Side-chain choices in a minibinder against a putative transcriptional regulator

A binder for this site on a putative transcriptional regulator from Actinomycetes had to cover a largely helical surface where leucines, valines and alanines lie among charged and polar residues. Shielding nonpolar side chains from water generally favors association, whereas burying a polar group without a partner carries a cost. The problem was to suit both kinds of chemistry with a binder of 64 residues and two helices.

Target sequence: MSYVILGLLHIARMSLYDLTKAFESGVSLFYGSSAGSIKRSLNNLLSDGAIRVSKQEPGARGRKEYAITNIGRQRFGEWMRGEIEGDFDSAALARLYFLGFVEAEDRRDILIRMQERALADLERLAMVEREVSKALSNVPNDLRDVAAYQKATLDYGLSAMQHTYDWFTNLANKSLEN

Starting binder sequence: SMVQWAIQLLTIAITLFEKMISRVEAGDKGGDPAAEAELKDLREKKAKLEGILDEFTALWNAMQ

Predicted starting complex, target first:
Amino acid sequence: MSYVILGLLHIARMSLYDLTKAFESGVSLFYGSSAGSIKRSLNNLLSDGAIRVSKQEPGARGRKEYAITNIGRQRFGEWMRGEIEGDFDSAALARLYFLGFVEAEDRRDILIRMQERALADLERLAMVEREVSKALSNVPNDLRDVAAYQKATLDYGLSAMQHTYDWFTNLANKSLEN
Amino acid sequence: SMVQWAIQLLTIAITLFEKMISRVEAGDKGGDPAAEAELKDLREKKAKLEGILDEFTALWNAMQ
């Protein structure tokens, strides 16, 4: 949450409302959000000095605009270049979304990390497939079709992870050529 | 996510094993040695899947 907010604030200064709309219009494809969770993250980022209030309308409840600080930009850059931690979609796609804010010479290494994480996830899910297949090898005849279609959902997941790995492999390779 | 996918699939497989165990238990009225051997085998396979599920559950919790 916090790093996605910092990424959005590279584009422009934004209010809570602007951030909520930015999450709804693009970031929601790979990152779930609510106005409450965004507000909590803004308060934490203010406390850490990563953002500041750049404008406030008159009144106790006046609209606030937030701006990223130098501390915030440094934390965002470190996160962009750091280990791919957490859920793949949130960690890798969020970085891809903001990769244009990173210096061109660093983009290739970040893409290779995304590819390596996709491979690691694929290998972990393939291990689950092997263990499930071993465990289901001796099911009774009347459960054979049930087990086969339940296992087909795992096979779908493997195919989806294989596609993800191939996609990031191609993207990383294109960054080498260009 | 890969972790949520793995958790769901392991849960599906474990649920199928629970059904198989319940079927053997319902048919075993006197501690038949063949039925008890089958139960031991099914329980061991289920426990292995549960061990893997515990690993992915811990990974998911660390991501929160």
């Amino acid at each position: 949450m916090s790093y996605v907010i910092l990424g959005l604030l590279h584009i422009a200064r934004m209010s809570l409302y602007d951030l909520t709309k930015a999450f709804e219009s693009g970031v929601s494809l790979f990152y779930g959000s609510s106005a409450g969770s965004i507000k909590r993250s803004l308060n934490n980022l203010l406390s850490d000095g990563a953002i500041r209030v750049s404008k406030q309308e008159p009144g106790a409840r006046g609209r606030k605009e937030y701006a990223i600080t130098n501390i915030g930009r440094q934390r965002f850059g470190e996160w962009m270049r750091g280990e791919i931690e957490g859920d793949f979609d949130s960690a890798a796609l969020a970085r891809l979304y903001f990769l244009g804010f990173v210096e061109a010479e660093d983009r290739r290494d970040i893409l290779i990390r995304m590819q390596e994480r996709a491979l690691a996830d694929l290998e972990r899910l393939a291990m689950v497939e092997r263990e499930v297949s071993k465990a289901l090898s001796n099911v009774p005849n009347d459960l054979r079709d049930v087990a086969a279609y339940q296992k087909a959902t795992l096979d779908y997941g493997l195919s989806a992870m294989q596609h993800t790995y191939d996609w990031f492999t191609n993207l990383a390779n294109k960054s080498l050529e260009n | 996510s890969m972790v949520q996918w793995a958790i769901q699939l392991l849960t599906i497989a474990i649920t199928l094993f629970e059904k198989m165990i319940s079927r053997v238990e319902a048919g075993d009225k006197g501690g038949d040695p063949a039925a008890e051997a089958e139960l031991k085998d099914l329980r061991e396979k289920k426990a292995k899947l549960e061990g893997i599920l515990d690993e992915f559950t811990a990974l998911w919790n660390a991501m929160q």

All structures and effects on binding were computed, from predicted complexes and assessments of their interfaces, and none was measured. Each trial was made from and compared with the current lead, initially the starting design.

1. M63L altered the end of the binder's second helix, where Met63 rested against Gly86 in a target loop. Predicted binding with M63L held. Leucine kept the same contact, suggesting that either nonpolar side chain could serve here. The substitution was set aside, as a tie did not displace the current lead.

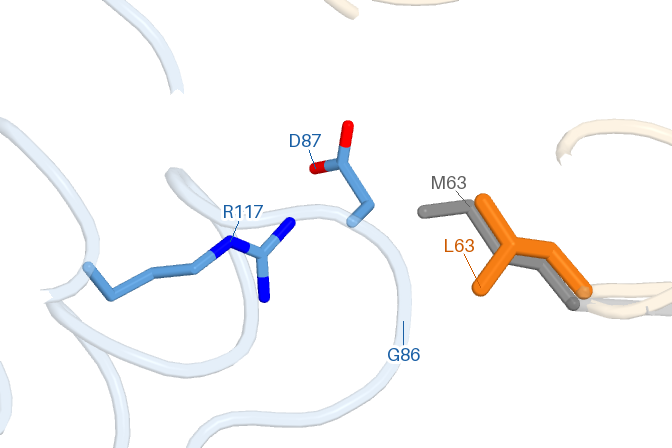
M63L near target Gly86, Asp87 and Arg117, with the old side chain gray, the new one orange and target residues blue. These views use one predicted model apiece and draw its polar contacts as dashes; the text follows the consensus of the predictions, so the two can differ.

2. M2R put a charge at the start of the first helix, where binder Met2 lay against target Asp121, Arg124 and Leu125. The modelled affinity conferred by M2R trailed that of the current lead. The variant could not be placed reliably, leaving its contacts unknown. Arginine may have been a poor match for a spot bordered by a leucine and another positive charge.

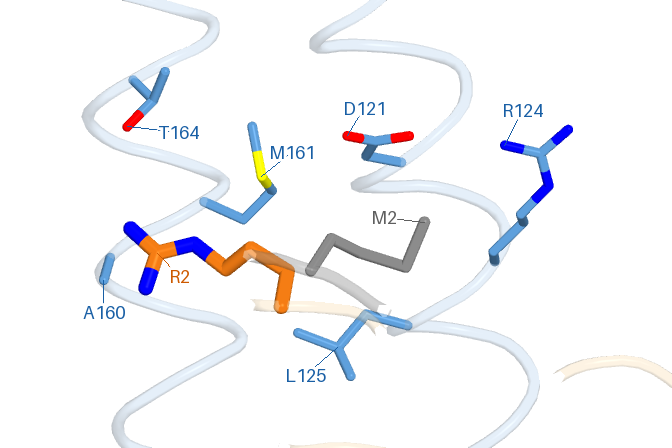
M2R with target Asp121, Arg124, Leu125 and Met161.

3. S1M enlarged the binder's first residue, a serine that only grazed target Asp87. The change seemed to do nothing for predicted binding. Met1 made a backbone hydrogen bond to that aspartate, while binder Met2 and Ala6 gained contacts with target Met161 and Val128, respectively. These additions brought no evident benefit, and serine stayed.

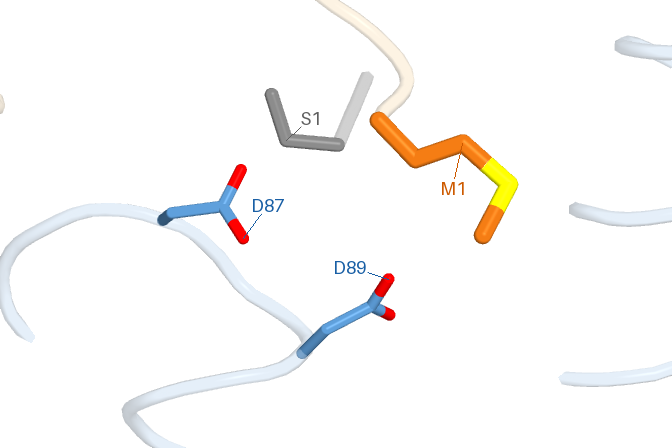
S1M beside target Asp87 and Asp89.

4. L10Y introduced an aromatic ring into the first helix, where binder Leu10 touched target Val128. In this model, L10Y appeared to leave the binder no better or worse at binding. Tyrosine kept that contact and reached target Glu131 and Val132, and binder Ala6 also met target Val128. The position apparently had room for extra bulk without rewarding it.

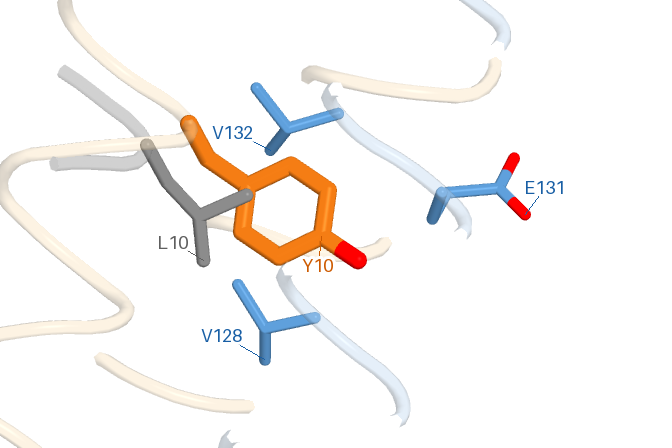
L10Y with target Val128, Glu131 and Val132.

5. M20G removed the side chain of binder Met20, which extended from the first helix to Val139 and Pro140 in a target loop. Predicted binding with M20G worsened. No dependable arrangement of the complex emerged. Glycine offers almost no nonpolar surface and tends to destabilize helices, so lost packing, a looser helix or both could have been responsible.

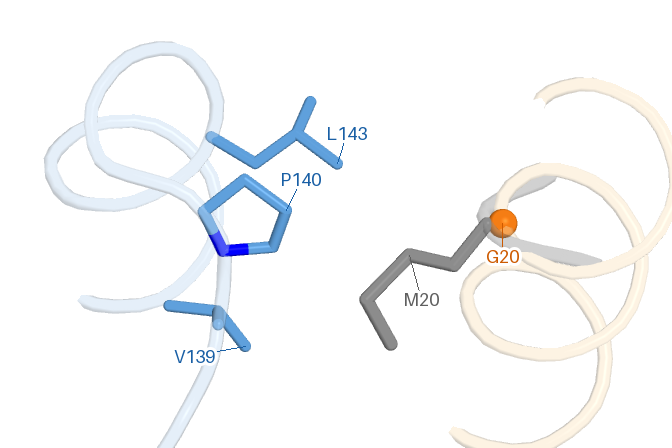
M20G, superimposed on the earlier design's pose, near target Val139, Pro140 and Leu143.

6. L16V shortened binder Leu16, a first-helix residue nestled against target Leu143 and Ala147. The computed affinity with L16V roughly equalled that of the current lead. Valine touched target Leu136 instead, so one nonpolar contact may have compensated for the others in this background. Leucine was retained.

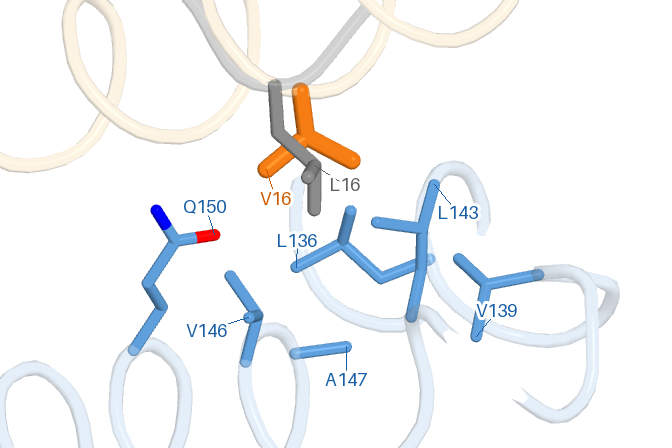
L16V among target Leu136, Leu143 and Ala147.

7. I12N placed a polar amide midway along the first helix, where binder Ile12 leaned on target Gln150. The change seemed to help predicted binding, and the variant became the current lead. Asn12 still contacted the glutamine. An amide plausibly suited this polar neighbor better than a hydrocarbon did, although no hydrogen bond was identified to explain the gain.

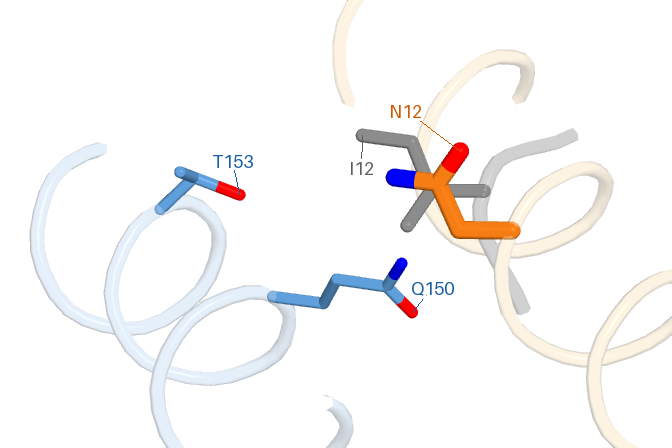
I12N beside target Gln150 and Thr153.

8. M63S put a small polar residue in place of binder Met63, next to target Gly86. In this model, the binder appeared to bind about as well as before. Serine preserved the contact but was not adopted. Since leucine had also made little difference, this helix end probably depended little on side-chain identity.

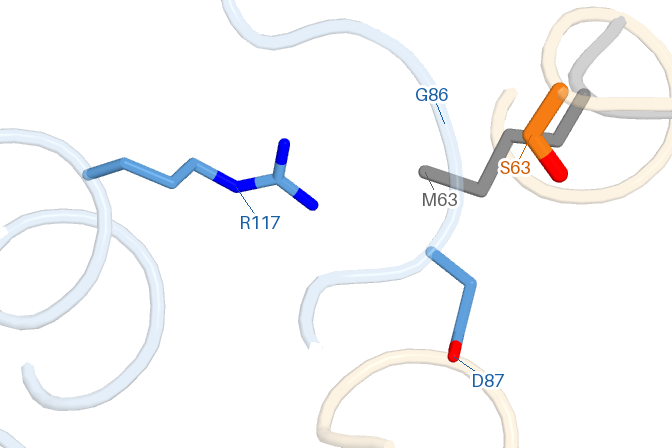
M63S near target Gly86, Asp87 and Arg117.

9. R23V replaced binder Arg23, late in the first helix, which formed a salt bridge with target Asp142 and lay against target Leu143. Predicted binding with R23V worsened. Valine found no consistent partner. Elsewhere, binder Leu16 and Met63 gained contacts, but binder Trp5, Leu49 and Phe56 parted from target Leu125, Ala135 and Arg124, respectively. Arginine's reach and charge probably helped to position the whole binder.

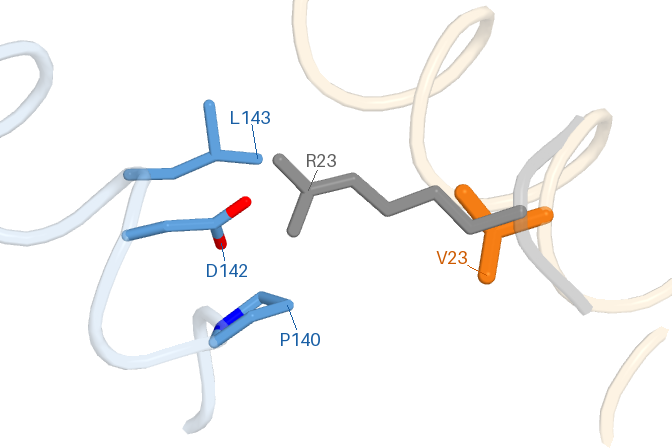
R23V with target Pro140, Asp142 and Leu143.

10. M2R was tried in the Asn12 background, where binder Met2 still contacted target Asp121, Arg124 and Leu125. The expected affinity fell below that of the current lead. Arg2 took up different target partners, forming a salt bridge with Asp89, a hydrogen bond to Thr164 and a contact with Met161. Binder Leu59 also met target Arg124, while binder Phe17 lost target Leu136. The new polar bonds apparently could not make up for methionine's packing.

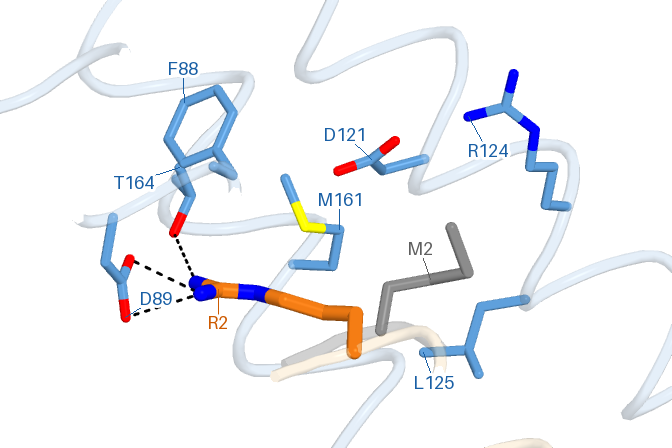
M2R with target Asp89, Asp121, Arg124, Leu125, Met161 and Thr164.

11. I52Y enlarged binder Ile52, which sat in the second helix against target Glu131. The change seemed to make no difference to modelled binding. Tyrosine kept that contact and added target Met127. Contacts also shifted around binder Trp5 and Leu9, and binder Phe56 lost target Arg124. Gains and losses may have cancelled, and isoleucine stayed.

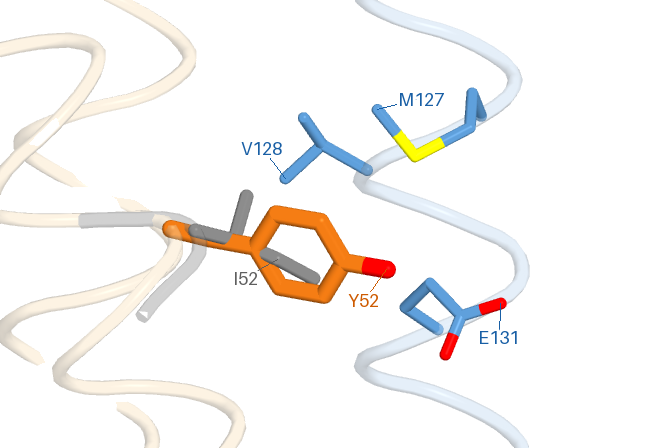
I52Y beside target Met127, Val128 and Glu131.

12. L16V was repeated with binder Asn12 in place, a background in which Leu16 rested on target Ala147. In this model, L16V appeared to leave the binder worse at binding. Valine again moved to target Leu136, while binder Trp5 exchanged target Ala160 for Thr153. The contacts did not clearly explain the contrast with trial 6, but the pair suggested that tolerance of a substitution can depend on the surrounding sequence.

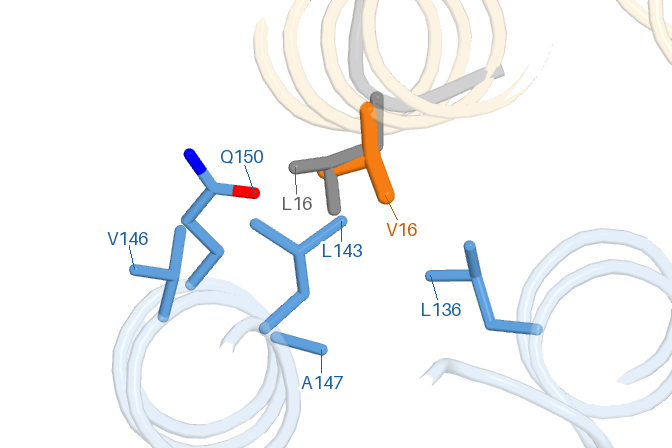
L16V with target Leu136, Ala147 and Gln150.

13. L59E brought a negative charge to the second helix, where binder Leu59 only brushed target Arg124. Predicted binding with L59E improved, and the substitution joined I12N in the current lead. Glu59 formed a salt bridge with the arginine. The likely reason for the gain was that a marginal nonpolar contact had become a complementary charge pair, with no contacts lost elsewhere.

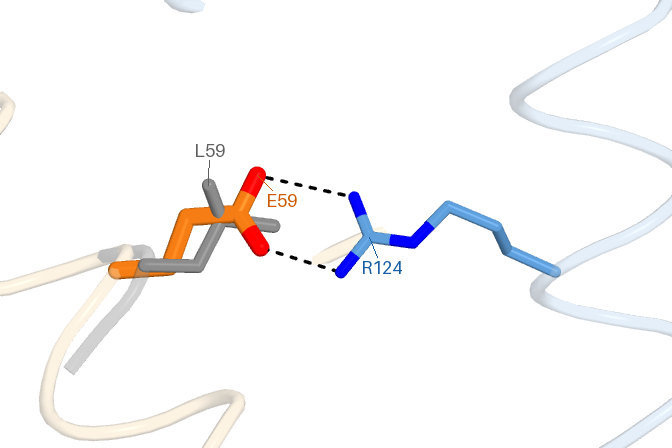
L59E opposite target Arg124.

14. L9A trimmed binder Leu9, in the first helix against target Leu154, to a methyl side chain. The predicted affinity conferred by L9A exceeded that of the current lead, and it was carried forward. Alanine still touched the same leucine. Binder Ala6 gained target Val128, while binder Ala13 and Leu16 lost target Val132 and Leu136, respectively. A smaller, helix-favoring residue may have let the helix settle more comfortably, though the contacts alone did not establish this.

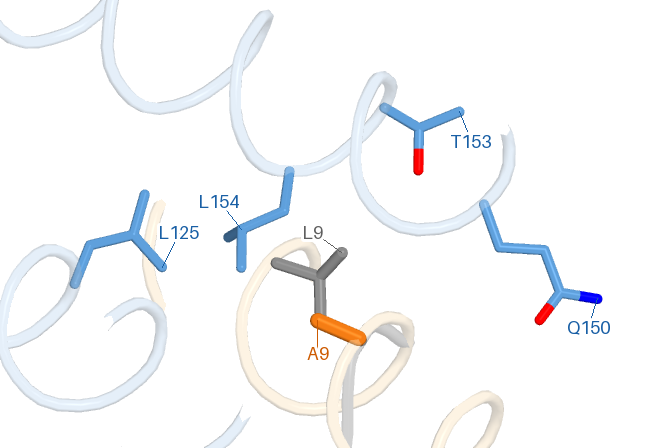
L9A among target Leu125, Gln150, Thr153 and Leu154.

15. L16I moved the branch point of binder Leu16, which contacted target Ala147. The change seemed to leave computed binding where it was, and was not kept. Isoleucine retained that contact and reached target Leu136, as did binder Ala13. Unlike valine, it spanned both target residues, which may explain why it was tolerated in a design containing Asn12.

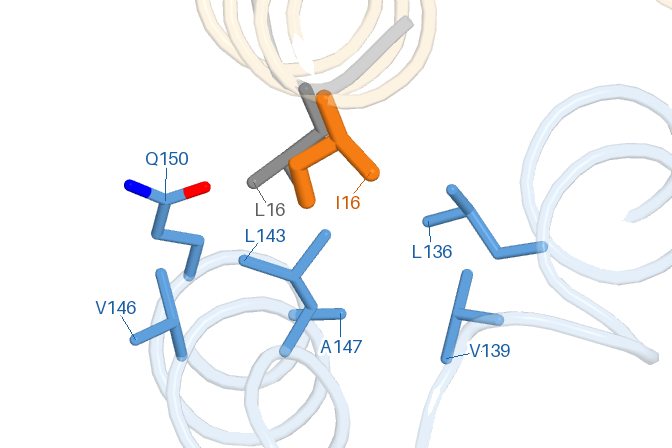
L16I with target Leu136, Leu143 and Ala147.

16. K48L removed the charge of binder Lys48, in the second helix, which paired with target Glu131 but also lay near the positive target Lys134. In this model, K48L appeared neither to strengthen nor to weaken binding. Leucine made only glancing contact with the glutamate. Losing an attraction and a repulsion together may have left the balance unchanged.

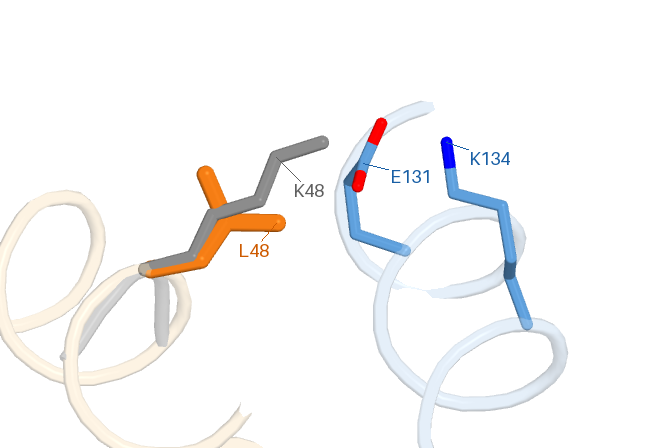
K48L near target Glu131 and Lys134.

17. A6N put a larger, polar residue in place of binder Ala6, which faced target Val128 from the first helix. Predicted binding with A6N worsened. Asparagine touched target Leu125 as well as Val128, and binder Met2 lost target Met161. The amide was probably crowded among nonpolar groups that could not replace its hydrogen bonds to water, unlike binder Asn12 beside its glutamine.

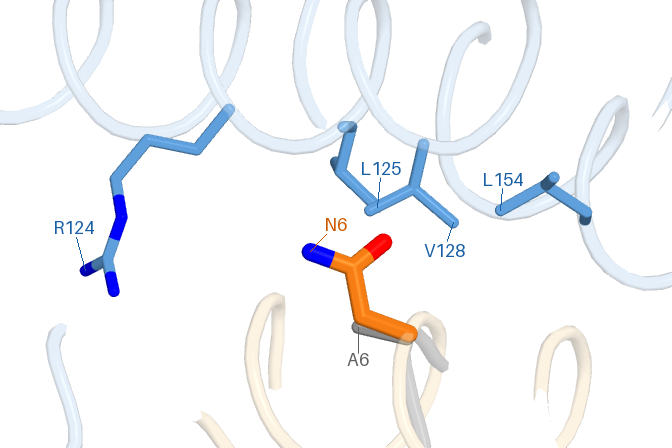
A6N among target Arg124, Leu125, Val128 and Leu154.

18. K48N substituted a neutral amide for binder Lys48, still paired with target Glu131 and close to target Lys134. The computed affinity with K48N about matched that of the current lead, so lysine stayed. Asn48 formed a hydrogen bond to the glutamate. Together with K48L, this suggested that the salt bridge offered little net advantage beside a like charge.

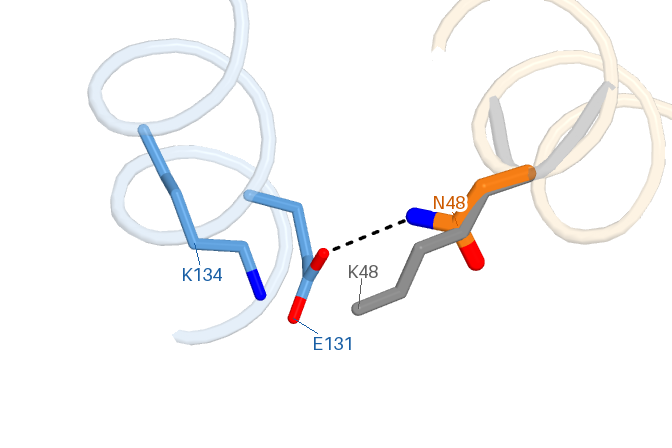
K48N near target Glu131 and Lys134.

The highest-ranked design of the series combined L9A, I12N and L59E. Its predicted binding was far better than that of the starting design, and its interface was modelled with confidence.

Final binder sequence: SMVQWAIQALTNAITLFEKMISRVEAGDKGGDPAAEAELKDLREKKAKLEGILDEFTAEWNAMQ

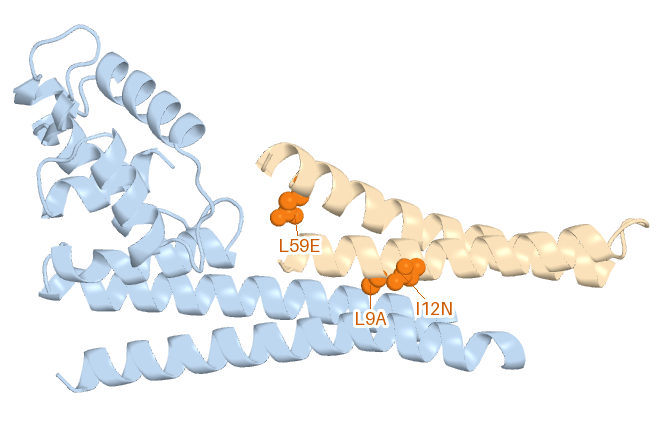
The final complex, with the target pale blue, the binder pale orange and the side chains from L9A, I12N and L59E as orange spheres.

The predictions favored a mostly nonpolar first helix, with binder Met2 against the target's Leu125 and Met161 and binder Met20 against target Pro140. Between them, they favored alanine at binder positions 6 and 9, facing target Val128 and Leu154, asparagine at 12 beside target Gln150, and leucine or isoleucine at 16 to reach target Ala147. Binder Trp5, Phe17, Leu49 and Phe56 also lined the interface, but were never varied.

Charge was favored at binder Arg23 and Glu59, opposite target Asp142 and Arg124, while binder positions 1, 10, 48, 52 and 63 tolerated the alternatives tried. The predictions argued against arginine at binder position 2, asparagine at 6, glycine at 20, valine at 23 and, once Asn12 was present, valine at 16. Overall, they favored matching each side chain's size and polarity to its neighbors on the target over simply adding contacts.